# Binder edits against a Myxococcota HEPN domain-containing protein

Target sequence (possibly one domain of the protein): MPSHEVWAAAFAKQARSDWAVYQRLTAAGEADCHSLHYLQMACEKIAKAYRIRDLDADIDELMRHHVGFARFVRAFLLSPALRQDFQGQAARLQAIVADASKLAREIERLAPAVDREGRLDNAEYPWPAGDDVIVPCDYDFPNLSLLTAARGRALLKLIRRAMEDFEQLRIQ

Starting binder: NRRDLSPEERRRQEEEDAQRDQDWRYFILMQLRRYSGYSDAQLERSAAEMGMTPAMFAAAMAELDA

Predicted structure:
């Protein structure tokens, strides 16, 4: 069995590859479902990379179970170093964490298996809406509209740094 | 529902949203400076990418240095 370090590096490498495709599809003006699909895959894989390396996650169990990207984002934001930098500003940090967690859950829900009983919208498969069927390539993804706003761009920059600086950053 | 807000309520919500956006930008700049070793030039470029004007960036840097 390859080491935790080897597995974590592999997930981080694949996450960066998926992220590059997300950026290219966005720049090309492809349907949102396609770029968002790669965003979701990149986010899921980077979360797994940090959990394997920093939290000693069981690799076989992690591959069989969902690793919450929203939980990763929260852990990343609440790292000891960051909490120290926000000393005396807890309300400001809490607001950032709440915003990030909301957007991260919306990214998680892009996978068709996540939250099927609560939300059917996803980046991959058509879903029923009353007597209609909604097709992802025609859908605007209104619950992710904030990704193009300042907060969303900032979150995406944070996620990109988590991938690019994986060797230097920790969630512990 | 945001569409049902009075003009005063809408203005307050817009001000709260703008402050939240600026808190996010400040947080990212702090992360880049302290954990990624960004120079001032790199921070200014990142700020522009997040939609900050030069005046907003100067204010954020003054807070970061405090």
């Amino acid at each position: 069995m390859p080491s935790h370090e080897v597995w974590a590096a592999a997930f981080a490498k694949q996450a960066r590859s998926d992220w590059a495709v997300y950026q290219r599809l966005t720049a090309a003006g492809e349907a949102d479902c396609h770029s968002l699909h790669y965003l979701q895959m990149a986010c899921e894989k980077i979360a797994k990379a940090y959990r394997i390396r920093d939290l000693d996650a069981d690799i076989d169990e992690l591959m069989r179970h969902h690793v919450g990207f929203a939980r990763f984002v929260r852990a990343f934001l609440l790292s000891p170093a960051l909490r120290q930098d926000f000393q005396g500003q807890a309300a400001r940090l809490q607001a950032i964490v709440a915003d990030a967690s909301k957007l991260a859950r919306e990214i998680e829900r892009l996978a068709p298996a996540v939250d099927r009983e609560g939300r059917l919208d996803n980046a991959e498969y058509p879903w029923p809406a009353g007597d209609d069927v909604i097709v992802p390539c025609d859908y605007d993804f209104p619950n992710l509209s904030l990704l193009t706003a300042a907060r969303g761009r900032a979150l995406l920059k944070l996620i990109r740094r988590a991938m690019e600086d994986f060797e230097q950053l920790r969630i512990q | 529902n945001r569409r049902d807000l009075s003009p005063e309520e809408r203005r307050r919500q817009e001000e709260e949203d703008a402050q939240r956006d600026q808190d996010w930008r400040y947080f990212i700049l702090m992360q880049l400076r302290r954990y990624s070793g960004y120079s001032d030039a790199q921070l200014e470029r990142s700020a522009a990418e997040m939609g900050m004007t030069p005046a907003m960036f100067a204010a954020a840097m003054a807070e970061l240095d405090a």

Every structure and binding outcome here comes from computation, and none has been measured.

## The first helix and the target's surface around L82

The first mutant, Q31I, is classified as affinity-enhancing in the predictions. The starting binder cannot be placed reliably on the target, whereas I31, in the binder's first helix, settles against target L82. Trading a polar amide for a branched hydrocarbon probably gives the helix a nonpolar foothold. This mutant becomes the reference, the best design so far, on which new edits are made and against which they are judged.

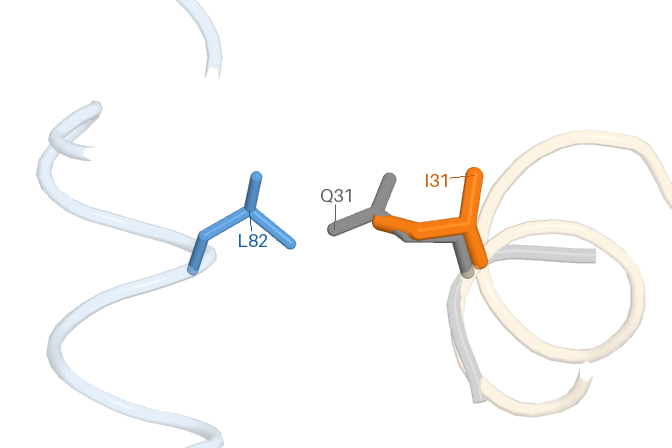
Q31I beside target L82, with the old side chain in gray, the new one in orange and the target in blue. Only one of the repeated predictions is pictured each time, with dashes for its possible hydrogen bonds; some don't hold up in repeat predictions, and the text doesn't count them.

Swapping in Y26F is expected to leave an equally good binder. Either ring lies against target R92, so the hydroxyl seems to add little. The reference keeps Y26.

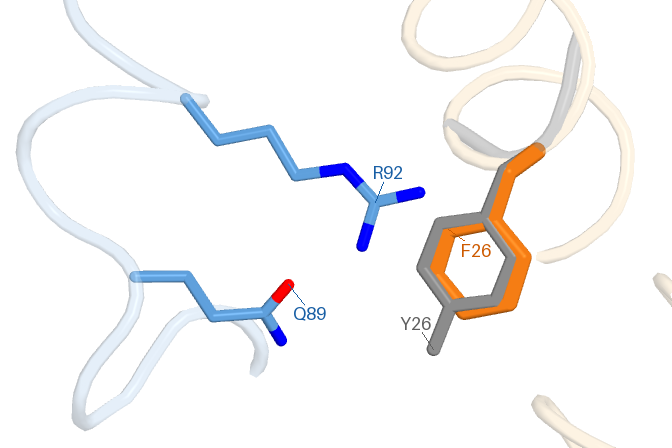
Y26F with target Q89 and R92.

Under F27Y, I31V and Y35E together, predicted affinity goes down. Y27 keeps target L77, F86 and I96 and adds L93, but lets go of L82 and L158, while V31 still meets L82. E35 gives up the tyrosine's contact with target L169 and its hydrogen bond to D85, putting a negative charge near that aspartate instead. Repulsion there and a hydroxyl among nonpolar residues at position 27 are both plausible costs, though neither is tested alone. The edits are dropped.

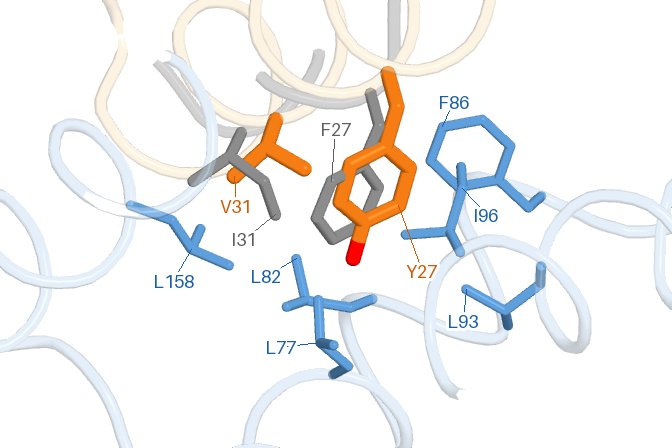
F27Y and I31V among target L77, L82, F86, L93, I96 and L158.

## The target's K157 to L169 stretch

R25H with S46D in the binder strengthens modelled binding. Position 25 only grazes target A150 with either side chain. In the second helix, S46 hardly reaches target K157, but D46 rests against it and forms a salt bridge. Binder I31 also gains target L158, and the backbone of binder M50 hydrogen-bonds to R153. The new charge pair is an attractive explanation, but its effect cannot be separated from that of R25H. Both edits enter the reference.

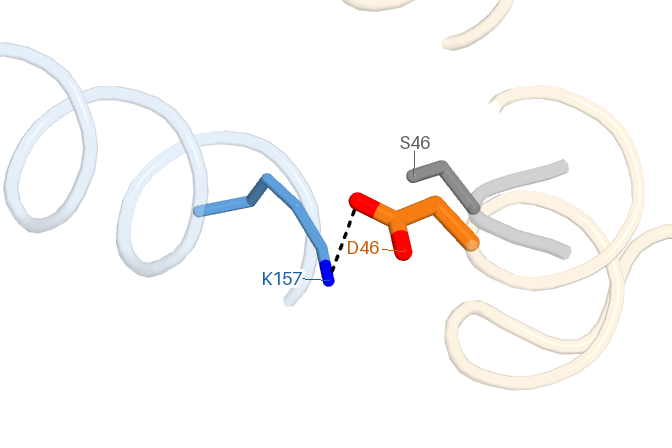
S46D with target K157.

Predicted binding after S36L is far better than that of the reference. The serine, in the first helix, offers a hydrogen bond to target D165, while the leucine nestles among R161, D165, Q168 and L169. Even charged and polar side chains have hydrocarbon stems, and covering these along with L169 probably outweighs the hydrogen bond. The gain comes despite binder I31 losing target L158 and binder Y38 losing its packing with R161. L36 is carried forward.

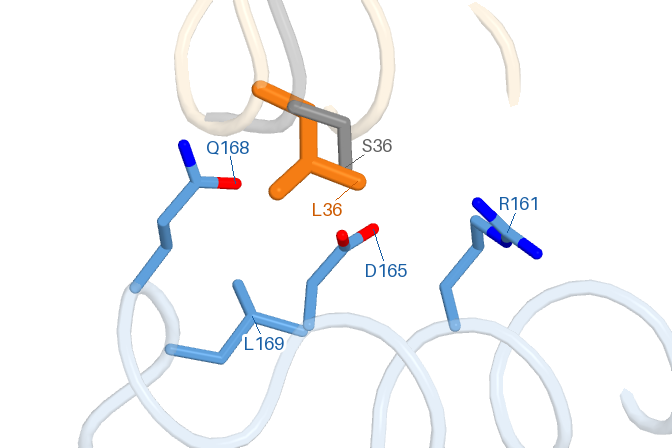
S36L among target R161, D165, Q168 and L169.

## Charged positions and the target's R92 and D99

Judged against the reference, the R11E mutant's computed hold on the target is looser. Neither side chain at this early position in the first helix touches the target consistently. Farther along, binder Y26 loses target R92 and binder F27 loses L158, but the contacts do not show why the charge reversal does this. R11 stays.

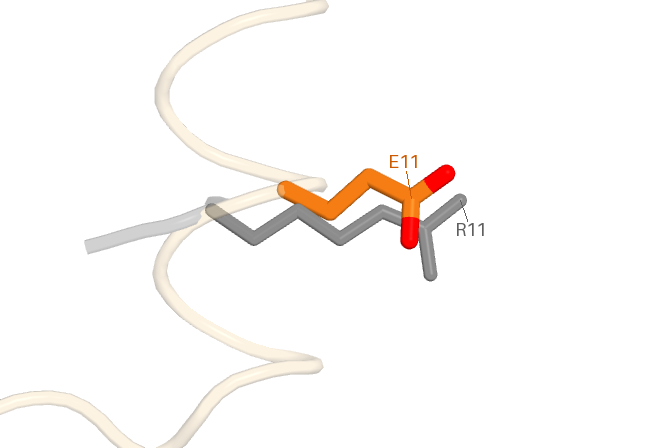
R11E, with no target residue near enough to draw.

The E63D mutant is predicted to be affinity-neutral. From the binder's third helix, either acid forms a salt bridge with target R92, so the shorter reach appears to be enough. The reference retains E63.

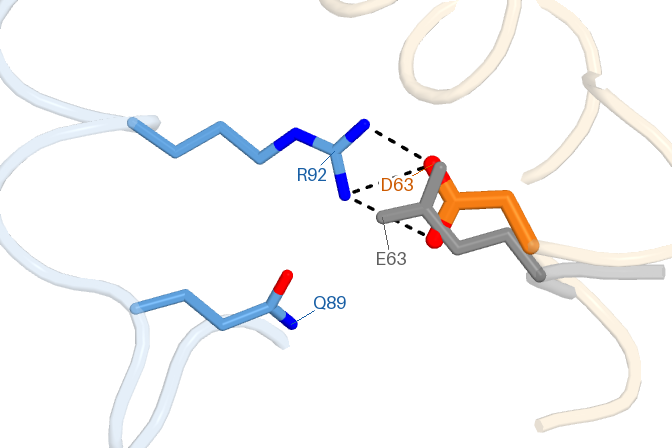
E63D with target Q89 and R92.

Swapping in D23P is expected to make a far weaker binder. D23 lies against target R92 and I96 and pairs its charge with R92, whereas the proline mutant has no reliable placement at all. Proline removes the charge and lacks the backbone NH needed within a helix, so it may also distort the main binding helix. The edit is discarded.

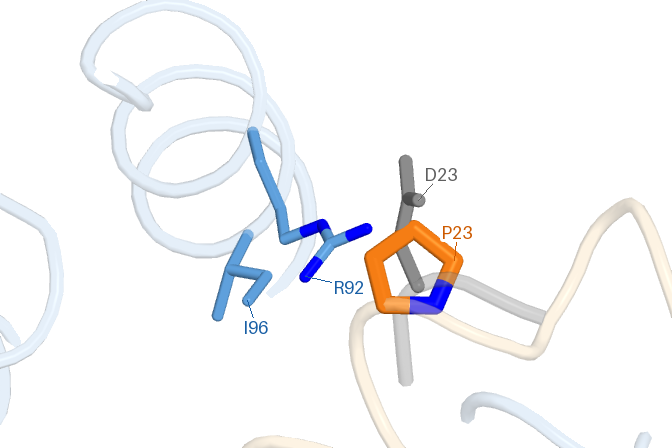
D23P with target R92 and I96.

Under R20I, modelled affinity goes down. R20, in the first helix, stretches along target A95, D99 and R151 and forms a salt bridge with D99. Of these, isoleucine keeps only R151. Binder F27 also loses target L82 and L158, although I31 regains L158. The arginine's reach and charge pairing seem worth the cost of sitting near the positive R151, and it stays.

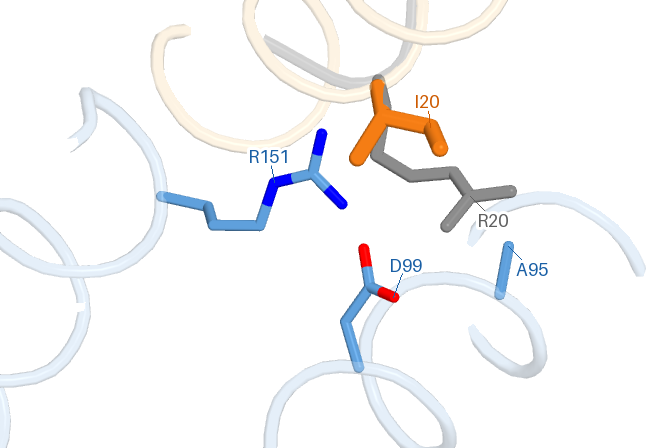
R20I with target A95, D99 and R151.

## The middle of the first helix

F27L, I28V and M30H together strengthen predicted binding. The smaller L27 keeps target F86 and I96 while releasing L77, L82 and L158, and V28 keeps A154 and L158 while releasing K157. H30 exchanges the methionine's contacts with L82 and F86 for a hydrogen bond to D85, which both side chains touch. Nearby, binder I31 picks up target L158 and R34 leans on D85, while Y35 leaves L82. Smaller side chains and a polar partner for D85 may seat the helix better, but no single edit can take the credit. All three join the reference.

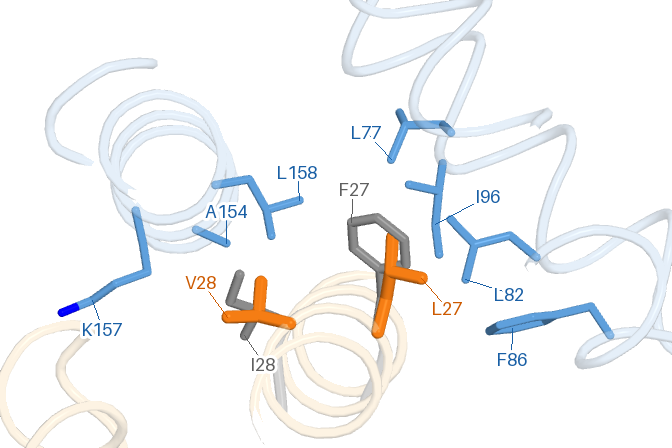
F27L and I28V with target L77, L82, F86, I96, A154, K157 and L158.

Expected binding after I31F, Y35F and L36S is on par with that of the reference. F31 keeps target L158 and trades L82 for F76 and L169. F35 touches A81 and L82 but cannot hydrogen-bond to D85, and S36 returns to just its hydrogen bond with D165. Binder D17 also loses its salt bridge to target R151. Given the earlier benefit of L36, the phenylalanines may be compensating for its removal, perhaps through F31 covering L169. The reference is unchanged.

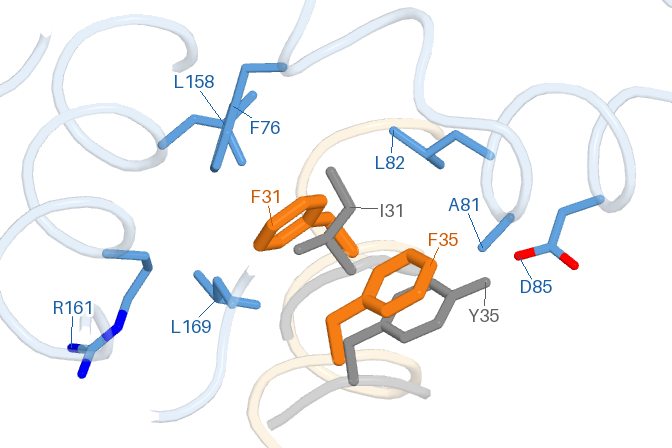
I31F and Y35F with target F76, A81, L82, D85, L158, R161 and L169.

## Around the rim of the interface

The R10Q mutant's predicted grip is neither firmer nor looser than that of the reference. This position in the first helix makes no lasting contact with the target as either residue, which fits the result. The edit is not adopted.

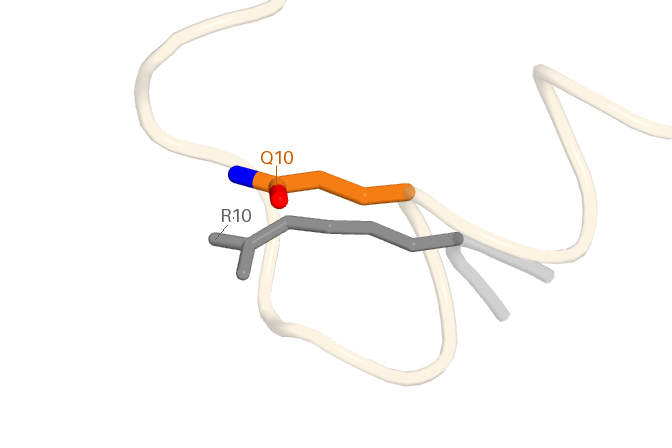
R10Q, with no target residue close enough to show.

The mutant with R20K, D46Q and M50W is classified as affinity-reducing in the models. K20 stays near the like-charged target R151 but loses A95 and the salt bridge to D99. Q46 replaces the salt bridge to K157 with a hydrogen bond, and binder E49 loses its own bridge to that lysine. W50 lies over target R153, A154 and K157 without the backbone hydrogen bond that M50 makes to R153. Binder L32 and Y38 gain contacts with K157, but these apparently do not repay the lost charge pairs. The blame cannot be divided among the edits, and none is kept.

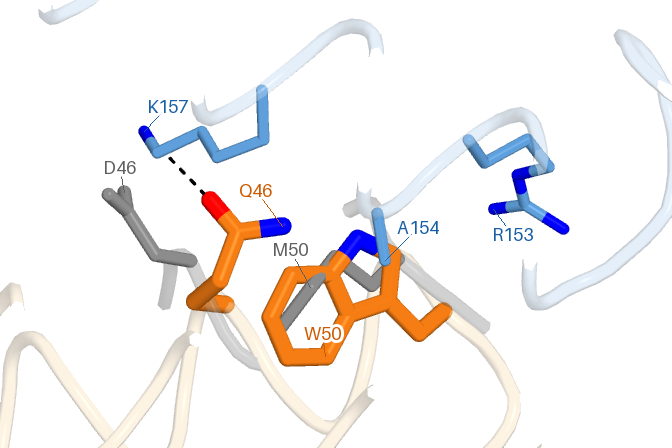
M50W and D46Q with target R153, A154 and K157.

Swapping in Y35S should, by prediction, leave binding about as strong. The tyrosine touches target A81 and hydrogen-bonds to D85, while serine merely brushes L169. Binder R34 also lets go of D85 and D23 of I96, as H30 gains F86. The ring and R34's salt bridge thus seem dispensable in this design, though the reference keeps Y35.

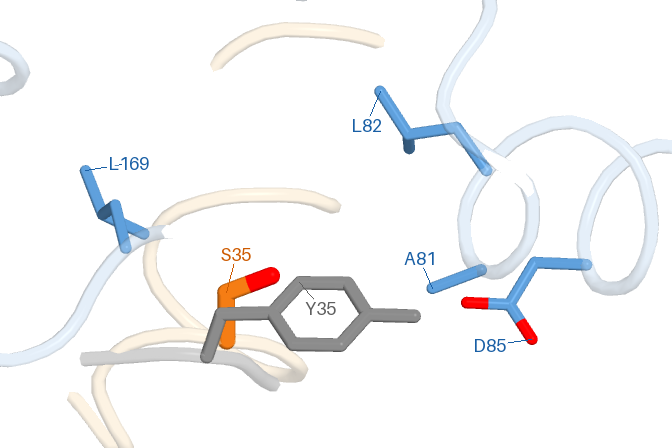
Y35S with target A81, L82, D85 and L169.

Under N1S and R10Q, computed affinity holds steady. Neither the binder's N-terminal residue nor position 10 engages the target persistently, before or after. Neither edit is carried forward.

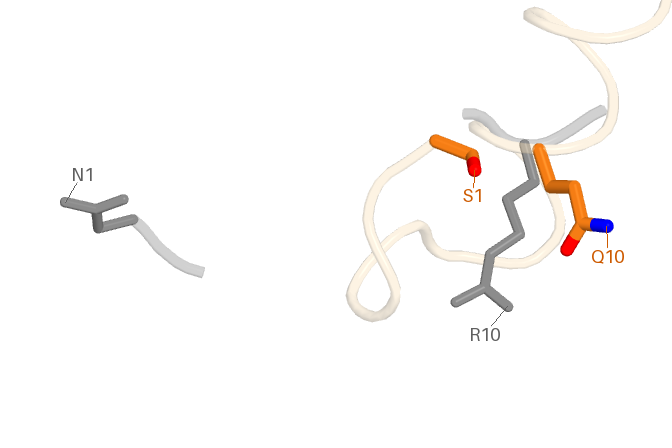
N1S and R10Q, with the old binder laid onto the new pose and no target residue within drawing range.

R45E with D65N leaves predicted binding as is. These positions, in the second and third helices, have no stable target partners in either form. Elsewhere, binder Y35 gains target L82 and a hydrogen bond to the A81 backbone, H30 gains F86, R34 loses D85 and D23 loses I96, with no evident net effect. The reference stands.

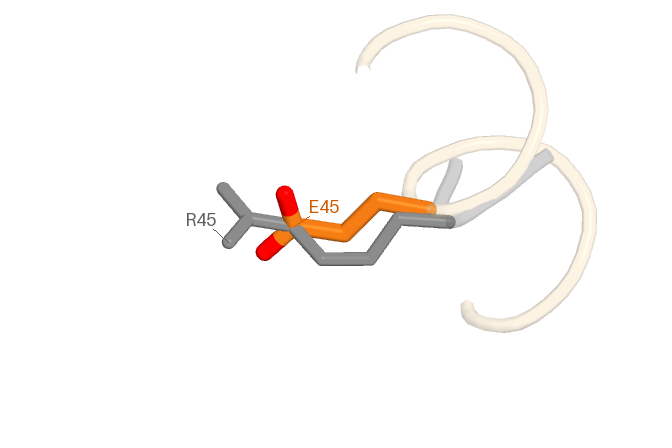
R45E, with no target residue near enough to draw.

## Side-chain size along the binding face

Modelled binding after I31M matches that of the reference. Methionine keeps the isoleucine's partners, target L82 and L158, and extends to F76, while binder L27 gains L82. The site seems to accept different nonpolar shapes without rewarding the extra reach. I31 remains.

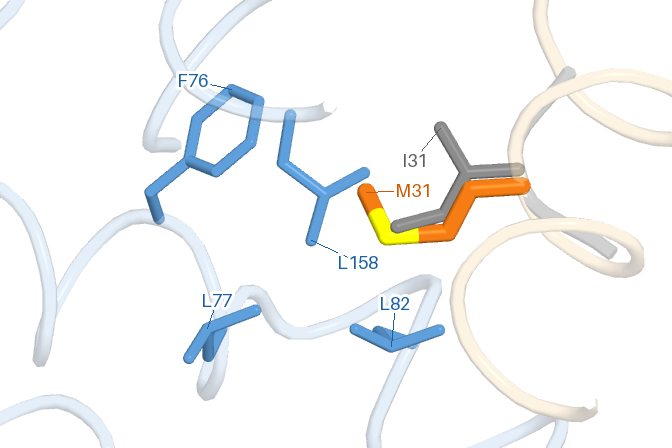
I31M among target F76, L77, L82 and L158.

Judged against the reference, the G51A mutant is expected to hold the target about as firmly. In the loop after the second helix, glycine only skims target R153, and alanine's methyl group rests on it. Binder R34 meanwhile loses its packing with target D85. The added contact is probably too small to matter, and G51 stays.

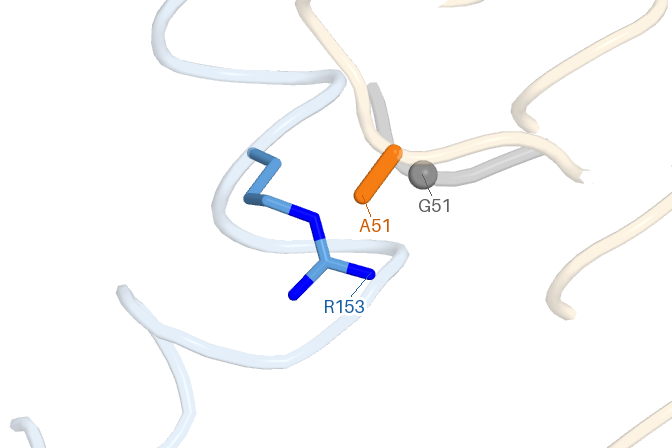
G51A with target R153.

The mutant with R20D, D23F and Y26D is predicted to be affinity-reducing. D20 only grazes target R92, I96 and R151, and the salt bridge to D99 is gone. F23 keeps R92 and I96 and spreads onto F86 and Q89, but cannot pair charges with R92. D26 loses the tyrosine's hold on F86 and R92. Binder D17 also loses its salt bridge to target R151, and binder W24 parts from D99. The loss of this polar network likely outweighs the new packing, although the edits are not separated. They are dropped.

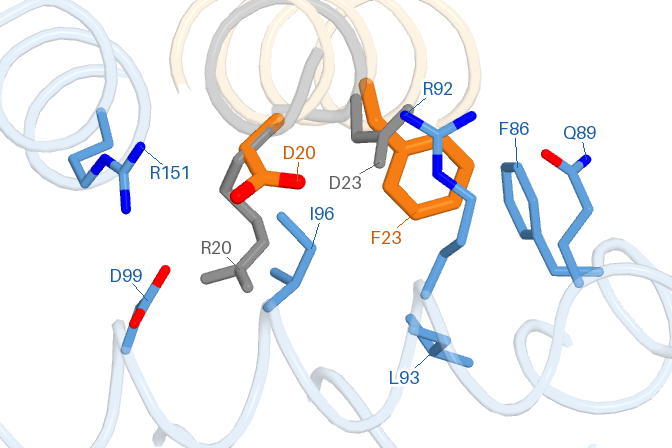
D23F and R20D with target F86, Q89, R92, L93, I96, D99 and R151.

## The resulting interface

The best design overall carries R25H, F27L, I28V, M30H, Q31I, S36L and S46D. It is predicted to bind far better than the starting binder, with a confidently modelled interface.

Final binder: NRRDLSPEERRRQEEEDAQRDQDWHYLVLHILRRYLGYSDAQLERDAAEMGMTPAMFAAAMAELDA

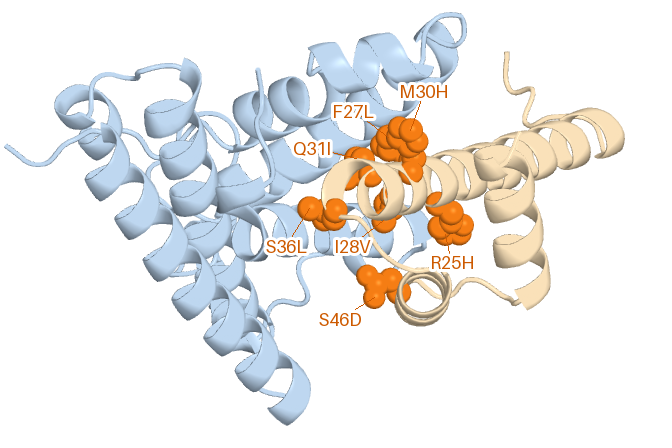
The whole final complex, with the target in pale blue, the binder in pale orange and side chains that differ from the start as orange spheres.

The predictions favor an unbroken first helix with a nonpolar face. Binder W24, never edited, lies among target I96, A100, A154 and L155 and hydrogen-bonds to D99. L27 covers target F86 and I96, and V28 covers A154 and L158. Position 31 suits a hydrophobic residue such as isoleucine or methionine against target L82 and L158. Leucine at position 36, against target R161, D165, Q168 and L169, gives the largest predicted gain, although serine is tolerated there alongside F31 and F35.

Around that face, the models favor complementary polar groups: binder R20 for target D99, D17 and D21 for R151, D23 and an acid at position 63 for R92, D46 and E49 for K157, and H30 for D85. An aromatic ring at position 26 lies along target R92, while binder positions 1, 10, 45, 51 and 65 tolerate the edits tried.

The predictions argue against proline at position 23, glutamate at position 11 and replacing R20, since every mutant lacking that arginine loses the salt bridge to target D99 and fares worse. On evidence from combined edits only, they also discourage an acid at position 35 beside target D85 and giving up the salt bridges to target K157.